# A nanobody against PhnH, swap by swap

Our target is PhnH from Aureimonas, a protein of the C-P lyase system that bacteria use to break down phosphonates. The site combines hydrophobic side chains on helices with loops carrying charged residues.

Here is the target: MTPLADAIHDGGFRSPVYDAQSVFRRIMDAFAQPGTGVCLDGMAYGPGLPPAMAALLATLCDHETPVFFHADIQADAAAWLAFHTGAPPASTAAMASFACFPCGATFSFGDFAIGTADYPDRSSTVLLAVEAFDEGATLDLAGPGIETSRRVRIAGLPPGFVAAMAANRSLFPLGFDLILVCGSQAMALPRTTRIRKVA

And here is our starting nanobody: EVQLVESGGGVVQPGGSLRLSCVASRIGYYLLDVAWYRQTPGNQRDWLATITMFGTTHYADSVKGRFTVSRDNAKNTVYLQMNSLRPEDTALYYCRDLRGDYWGQGTLVTVSS

Computed backbone of the complex, before any changes:
Amino acid sequence: MTPLADAIHDGGFRSPVYDAQSVFRRIMDAFAQPGTGVCLDGMAYGPGLPPAMAALLATLCDHETPVFFHADIQADAAAWLAFHTGAPPASTAAMASFACFPCGATFSFGDFAIGTADYPDRSSTVLLAVEAFDEGATLDLAGPGIETSRRVRIAGLPPGFVAAMAANRSLFPLGFDLILVCGSQAMALPRTTRIRKVA
Amino acid sequence: EVQLVESGGGVVQPGGSLRLSCVASRIGYYLLDVAWYRQTPGNQRDWLATITMFGTTHYADSVKGRFTVSRDNAKNTVYLQMNSLRPEDTALYYCRDLRGDYWGQGTLVTVSS
């Protein structure tokens, strides 16, 4: 078997029904509390993808969810996802239900679908890999799903991150939602989350 | 094939309340982004409310303050709580799964004295 064919057929859920159900519940619980990490270790694996990114895509995508992969992501990731979920490729991030970026990728926060007044859910969910959780920039989070405030540390955020998220939040109810991934870990930063850099 | 199932419709007096429920018919199909619509005879379906997989809610101006969309992820169920109902709220109510663009068959709500 070729390495590409092996990569495409391997790395789905080890027990597709069971693993997907477990991932769904854990994701939804964590995403209800923005900035809360969820470990998706052992759930799914995809070529050139952090384990958490692969698990999220395998759980959330289907044939109706176009997915954009940044050019720096391994080229067979789209084929892998189509095989396991039926998700079609999106040619641009703006056309994608899920837009995926590796750590350090160059992109504009203006590139994403933000929805419309009647369909604010027709926006992108952006999956962005970062270098580390519990290191780097210290951010204070507030808003829905956070009792008072939550402090997180994240290394490898793109330049202008806090300003971009503030601009995105100001579009409410429009905007995009962000999921950060690092290895097997993920956390959500939805459009409603207020983010402040700690001095 | 996925089919959504609405329930909780019925006859209620003006000023009353009803709670509608939306579930998927297929075991293992999880609701992510779900929207509620309503339709009167001869008209297009009107969007009412959406709840995202992040728990964020959005409402049409016509129902804001009276209707609340919510979800119970343990039961994989989405709800529409309708308060202060008016005769003009009489309609067939649908939930819609936005990921797969699946609809239910609708549940009838009648508001009459």

Numbering runs sequentially along each chain, without an antibody scheme. Every structure is computed, and every change in binding is a model's judgment of the interface rather than a measurement.

## CDR1 and CDR2 together

We begin with three binder swaps: Y to Q at position 30, D to Y at 33 and T to L at 56. With these in place, the binder is predicted to fall far short of the running best, our starting design. Y30 had rested against target Q21 and F24, D33 had grazed target D121, and T56 had met target T192. Now the model cannot place the binder reliably, and we cannot single out a cause.

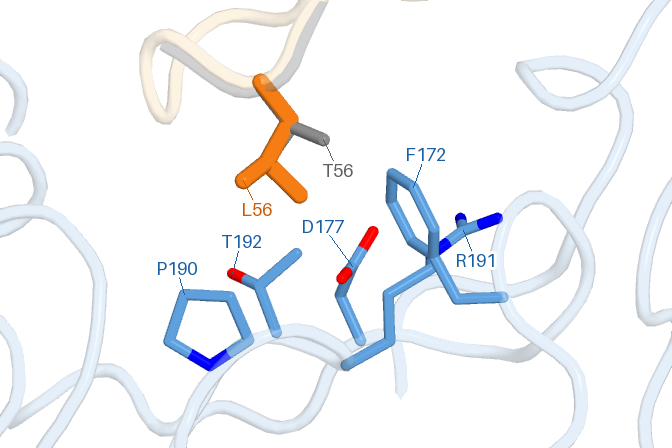
T to L at 56, overlaid on the earlier pose near target F172, P190 and T192, with the old side chain gray, the new one orange and target residues blue. The close-ups each come from a single predicted structure, whose polar contacts are dashed; the description keeps to bonds found in a majority of the models.

Next come Y to I at position 30, L to M at 32 and H to Y at 58. Seemingly, this design's predicted affinity is far lower than the running best's. The swaps alter Y30's contacts, L32's hydrophobic fit against target F24 and L60, and H58's against target F172 and P173. Again no dependable pose emerges. Both designs replace Y30, though neither isolates it.

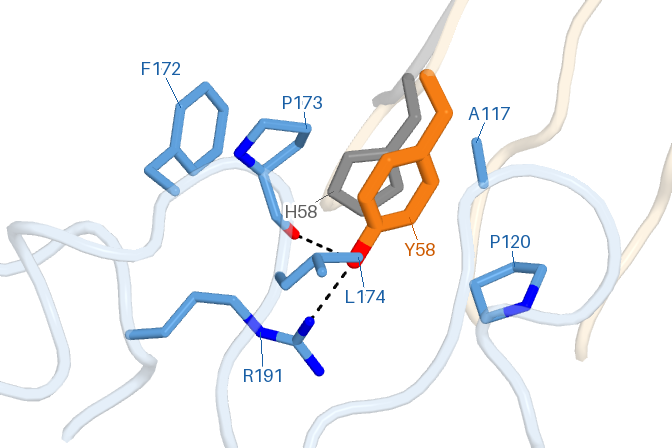
H to Y at 58, near target F172 and P173.

## The loops, one position at a time

The design with Y to W at position 102, in CDR3, engages the target about as strongly as the running best in the model. The tyrosine only brushes target H63, and the tryptophan finds no lasting partner, so there seems little at stake. We keep tyrosine.

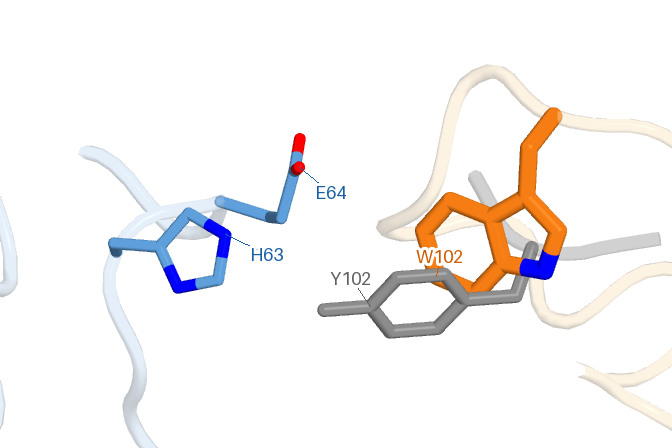
Y to W at 102, near target H63 and E64.

The short version for H to N at position 58, in CDR2: likely better binding, by prediction. Both side chains lie against target F172 and P173, so the contacts don't explain the gain. A smaller polar group may simply fit more comfortably. This becomes the running best.

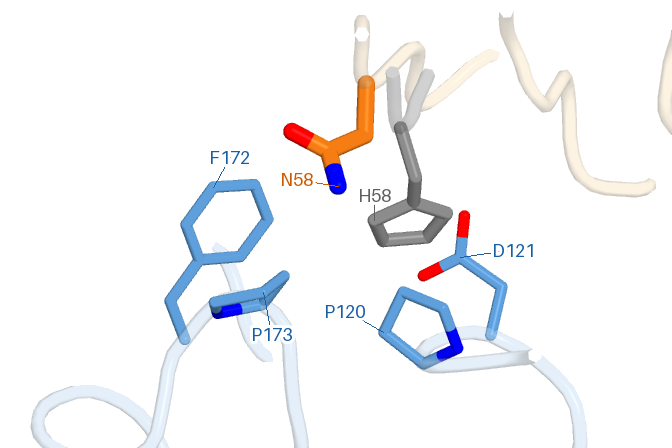
H to N at 58, beside target F172 and P173.

The design with G to A at position 100 looks, computationally, like neither a better nor a worse binder than the running best. The added methyl turns a glancing touch on target E64 into packing, and binder Y30 picks up target A20. Extra contact need not pay, and glycine stays.

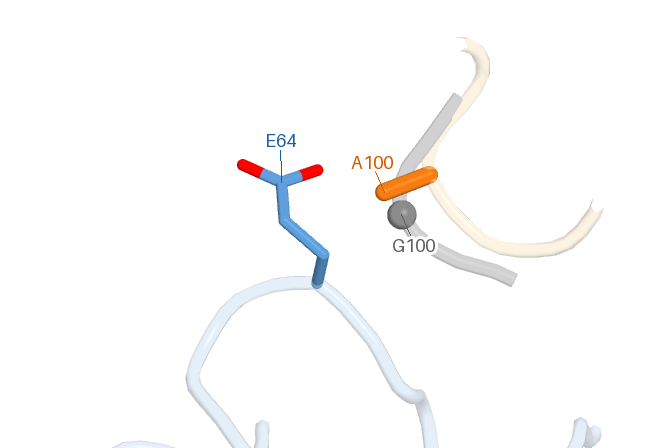
G to A at 100, next to target E64.

With Y to H at position 30, the binder is predicted to underperform the running best badly. Tyrosine lay against target Q21 and F24; with histidine, the pose becomes uncertain. This time the swap stands alone. I infer that this helix needs tyrosine's larger aromatic surface, which also fits the earlier designs with glutamine and isoleucine.

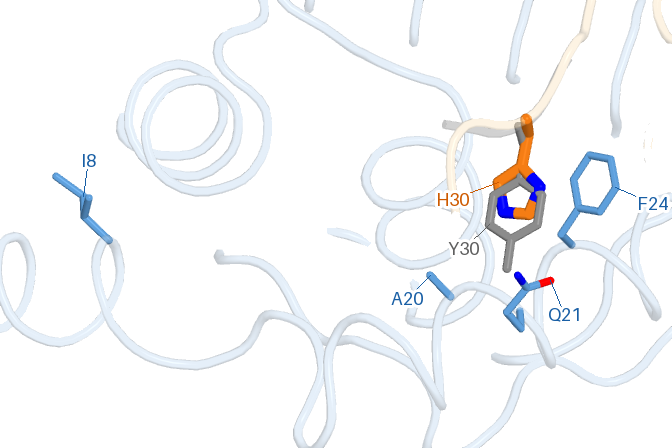
Y to H at 30, near target A20, Q21 and F24.

Now L to R at position 98, in CDR3. Its computed affinity is higher than the running best's. The leucine has no consistent contact by this stage, whereas arginine hydrogen-bonds to target T125 and the backbone of target S97 and S123. Its length and hydrogen-bond donors plausibly suit this polar patch. Elsewhere, binder W47 gains target P120, and binder M53 trades target F31 for T125. We carry R98 forward.

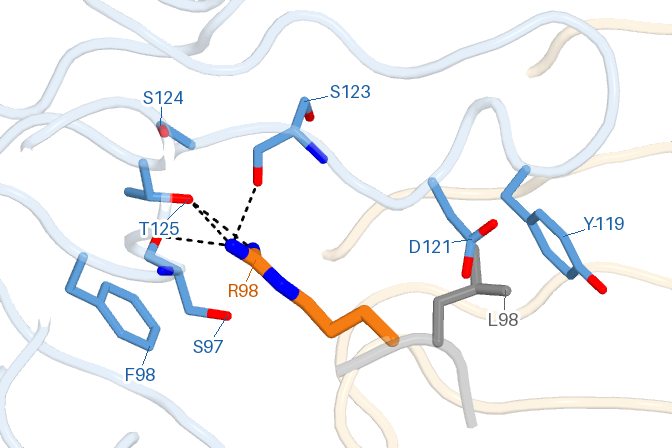
L to R at 98, among target S97, S123 and T125.

The design with M to V at position 53 engages the target far less strongly than the running best, the model says. Methionine reaches target M28 and T125, while valine scarcely reaches M28. Both are hydrophobic, so what is probably missing is length. Methionine stays.

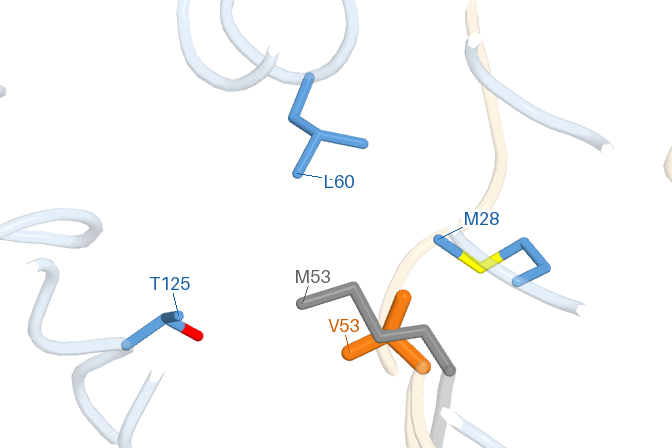
M to V at 53, near target M28, L60 and T125.

The short version for L to S at position 31: predicted binding is much worse than the running best's. Leucine only skims target F24, yet with serine the model settles on no trustworthy pose. That slight contact doesn't explain the loss; perhaps leucine supports the shape of CDR1. We retain it.

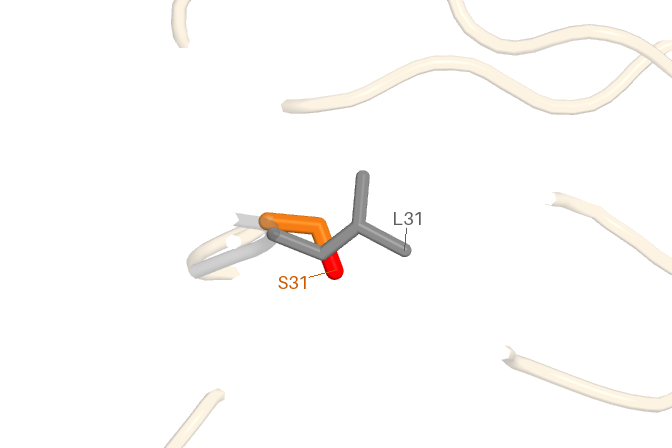
L to S at 31, with no target residue near enough to draw.

## Around target T192

Now we combine Y to H at position 29, D to N at 33 and T to D at 56. In the model, this looks like a better binder than the running best. Position 29 goes from brushing target D62 and E64 to brushing only D62. N33 stays lightly against target D121 and now S123, removing a negative charge beside an acid. Position 56 moves from target F172 to a hydrogen bond with T192, despite nearing the like-charged target D177.

Meanwhile, binder L32 regains target L60, and binder M53 returns from target T125 to F31. Binder R98 exchanges its bonds to target S97 and T125 for a salt bridge with target D62. We cannot divide the credit, and all three swaps go forward.

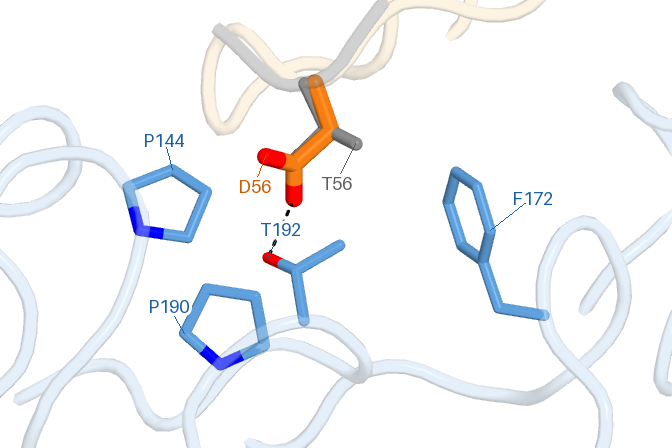
T to D at 56, near target F172, P190 and T192.

With F to N at position 54, the binder is predicted to outbind the running best. Phenylalanine covered target F31, D177, I179, A188 and P190. Asparagine keeps only F31 and P190 but adds a hydrogen bond to target T192. Binder D56 no longer crowds target D177, while binder Y30 gains target T59 and binder M53 regains target T125. A compact amide may suit this partly polar spot and let its neighbors settle. This is our new running best.

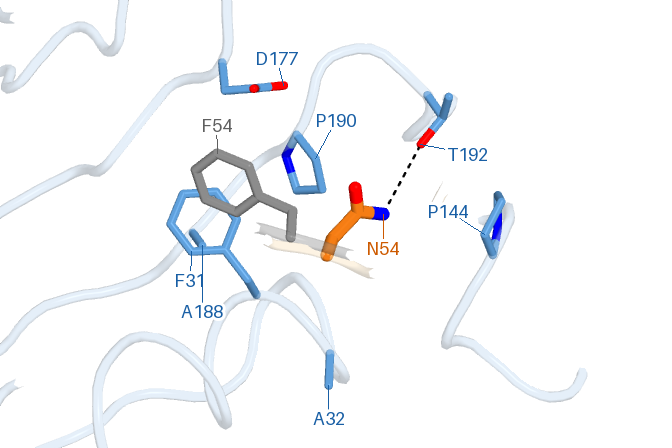
F to N at 54, near target F31, D177, P190 and T192.

Next are A to N at position 35, D to Y at 56 and Y to R at 102. Seemingly, the computed affinity is lower than the running best's. N35 adds target P120 to its contact with D121, and R102 hydrogen-bonds to target H63 and presses on E64. Y56 still lies against target P144, F172 and T192, but loses the hydrogen bond to T192; binder M53 also loses target T125. Those losses may outweigh the gains, though no swap is isolated. We keep none.

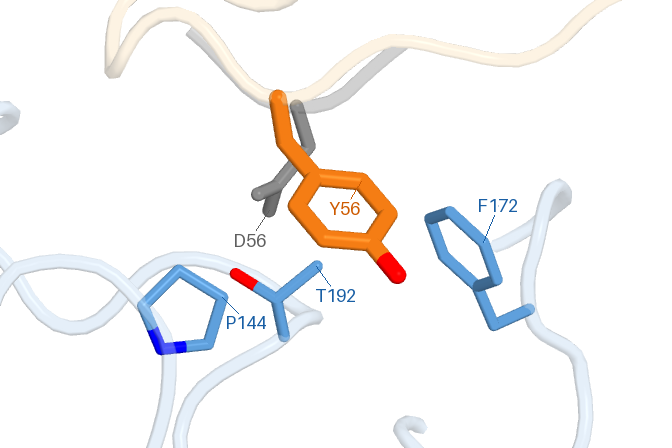
D to Y at 56, near target P144, F172 and T192.

## CDR1 and its partners

The design with L to R at position 31 is modelled to engage the target far less strongly than the running best. Leucine lightly touches target F24 and M28; arginine leaves the pose unresolved. With both a small polar and a long charged replacement faring badly, I suspect a structural role for this hydrophobic side chain.

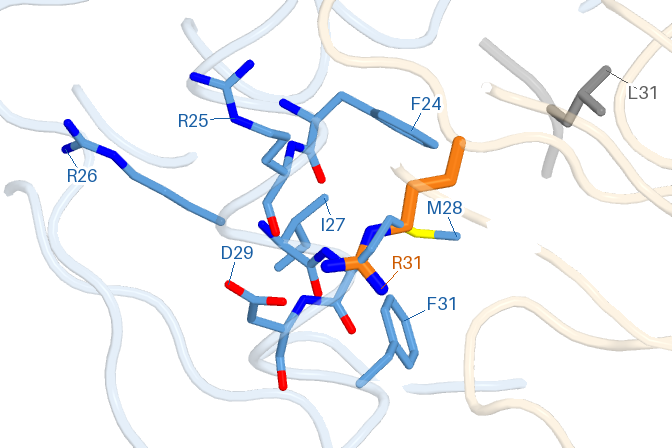
L to R at 31, overlaid on the earlier pose near target F24, R25 and M28.

The short version for L to P at position 31, D to N at 56 and R to Q at 98: much worse predicted binding than the running best, with no reliable pose. Proline constrains the backbone where leucine sat. Asparagine removes the charge from a residue bonded to target T192, and glutamine cannot form R98's salt bridge with target D62. Any of these could contribute, and all are dropped.

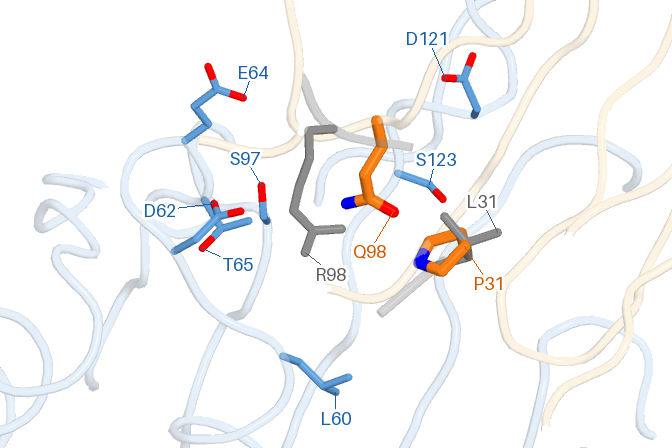
R to Q at 98 and L to P at 31, with target residues including L60, D62, E64 and T65.

The design with I to L at position 27 looks about level with the running best in predicted binding. Either isomer rests on target V17, which apparently accepts both shapes. Binder Y102 gains packing on target E64, while R98 loses some on target D62. Isoleucine stays.

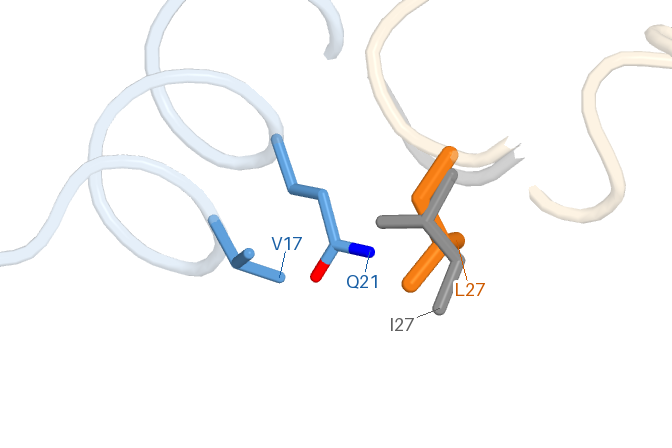
I to L at 27, near target V17 and Q21.

## The whole interface

Our best design carries H29, N33, N54, D56, N58 and R98. It has a confidently modelled interface and is predicted to bind far better than the start.

Its sequence is: EVQLVESGGGVVQPGGSLRLSCVASRIGHYLLNVAWYRQTPGNQRDWLATITMNGDTNYADSVKGRFTVSRDNAKNTVYLQMNSLRPEDTALYYCRDRRGDYWGQGTLVTVSS

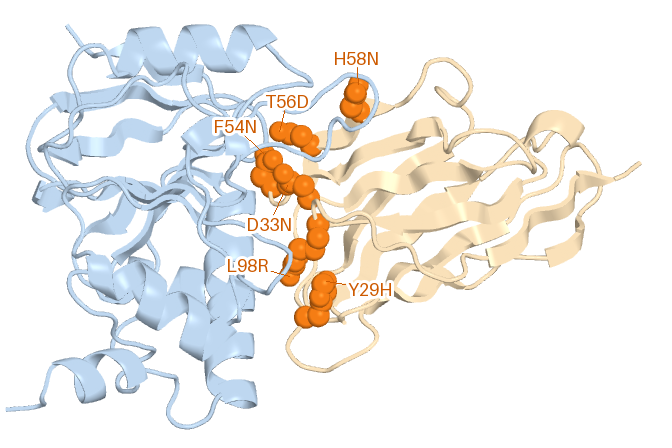
The final complex, target pale blue and binder pale orange, with side chains that differ from the start as orange spheres.

So what does this target want? Along its helices, the predictions favor the binder's aromatic Y30 against target Q21 and F24, and the long, hydrophobic M53 against target M28 and F31. They also favor keeping binder L31, despite its slight contact.

Toward target P173 and T192, they favor compact polar side chains: the binder's N58, N54 and, on less direct evidence, D56. In CDR3 they favor R98, which ends up paired with target D62.

The predictions argue against shrinking binder positions 30 or 53, or putting serine or arginine at 31. Adding bulk at 100 or 102 brings no predicted benefit by itself.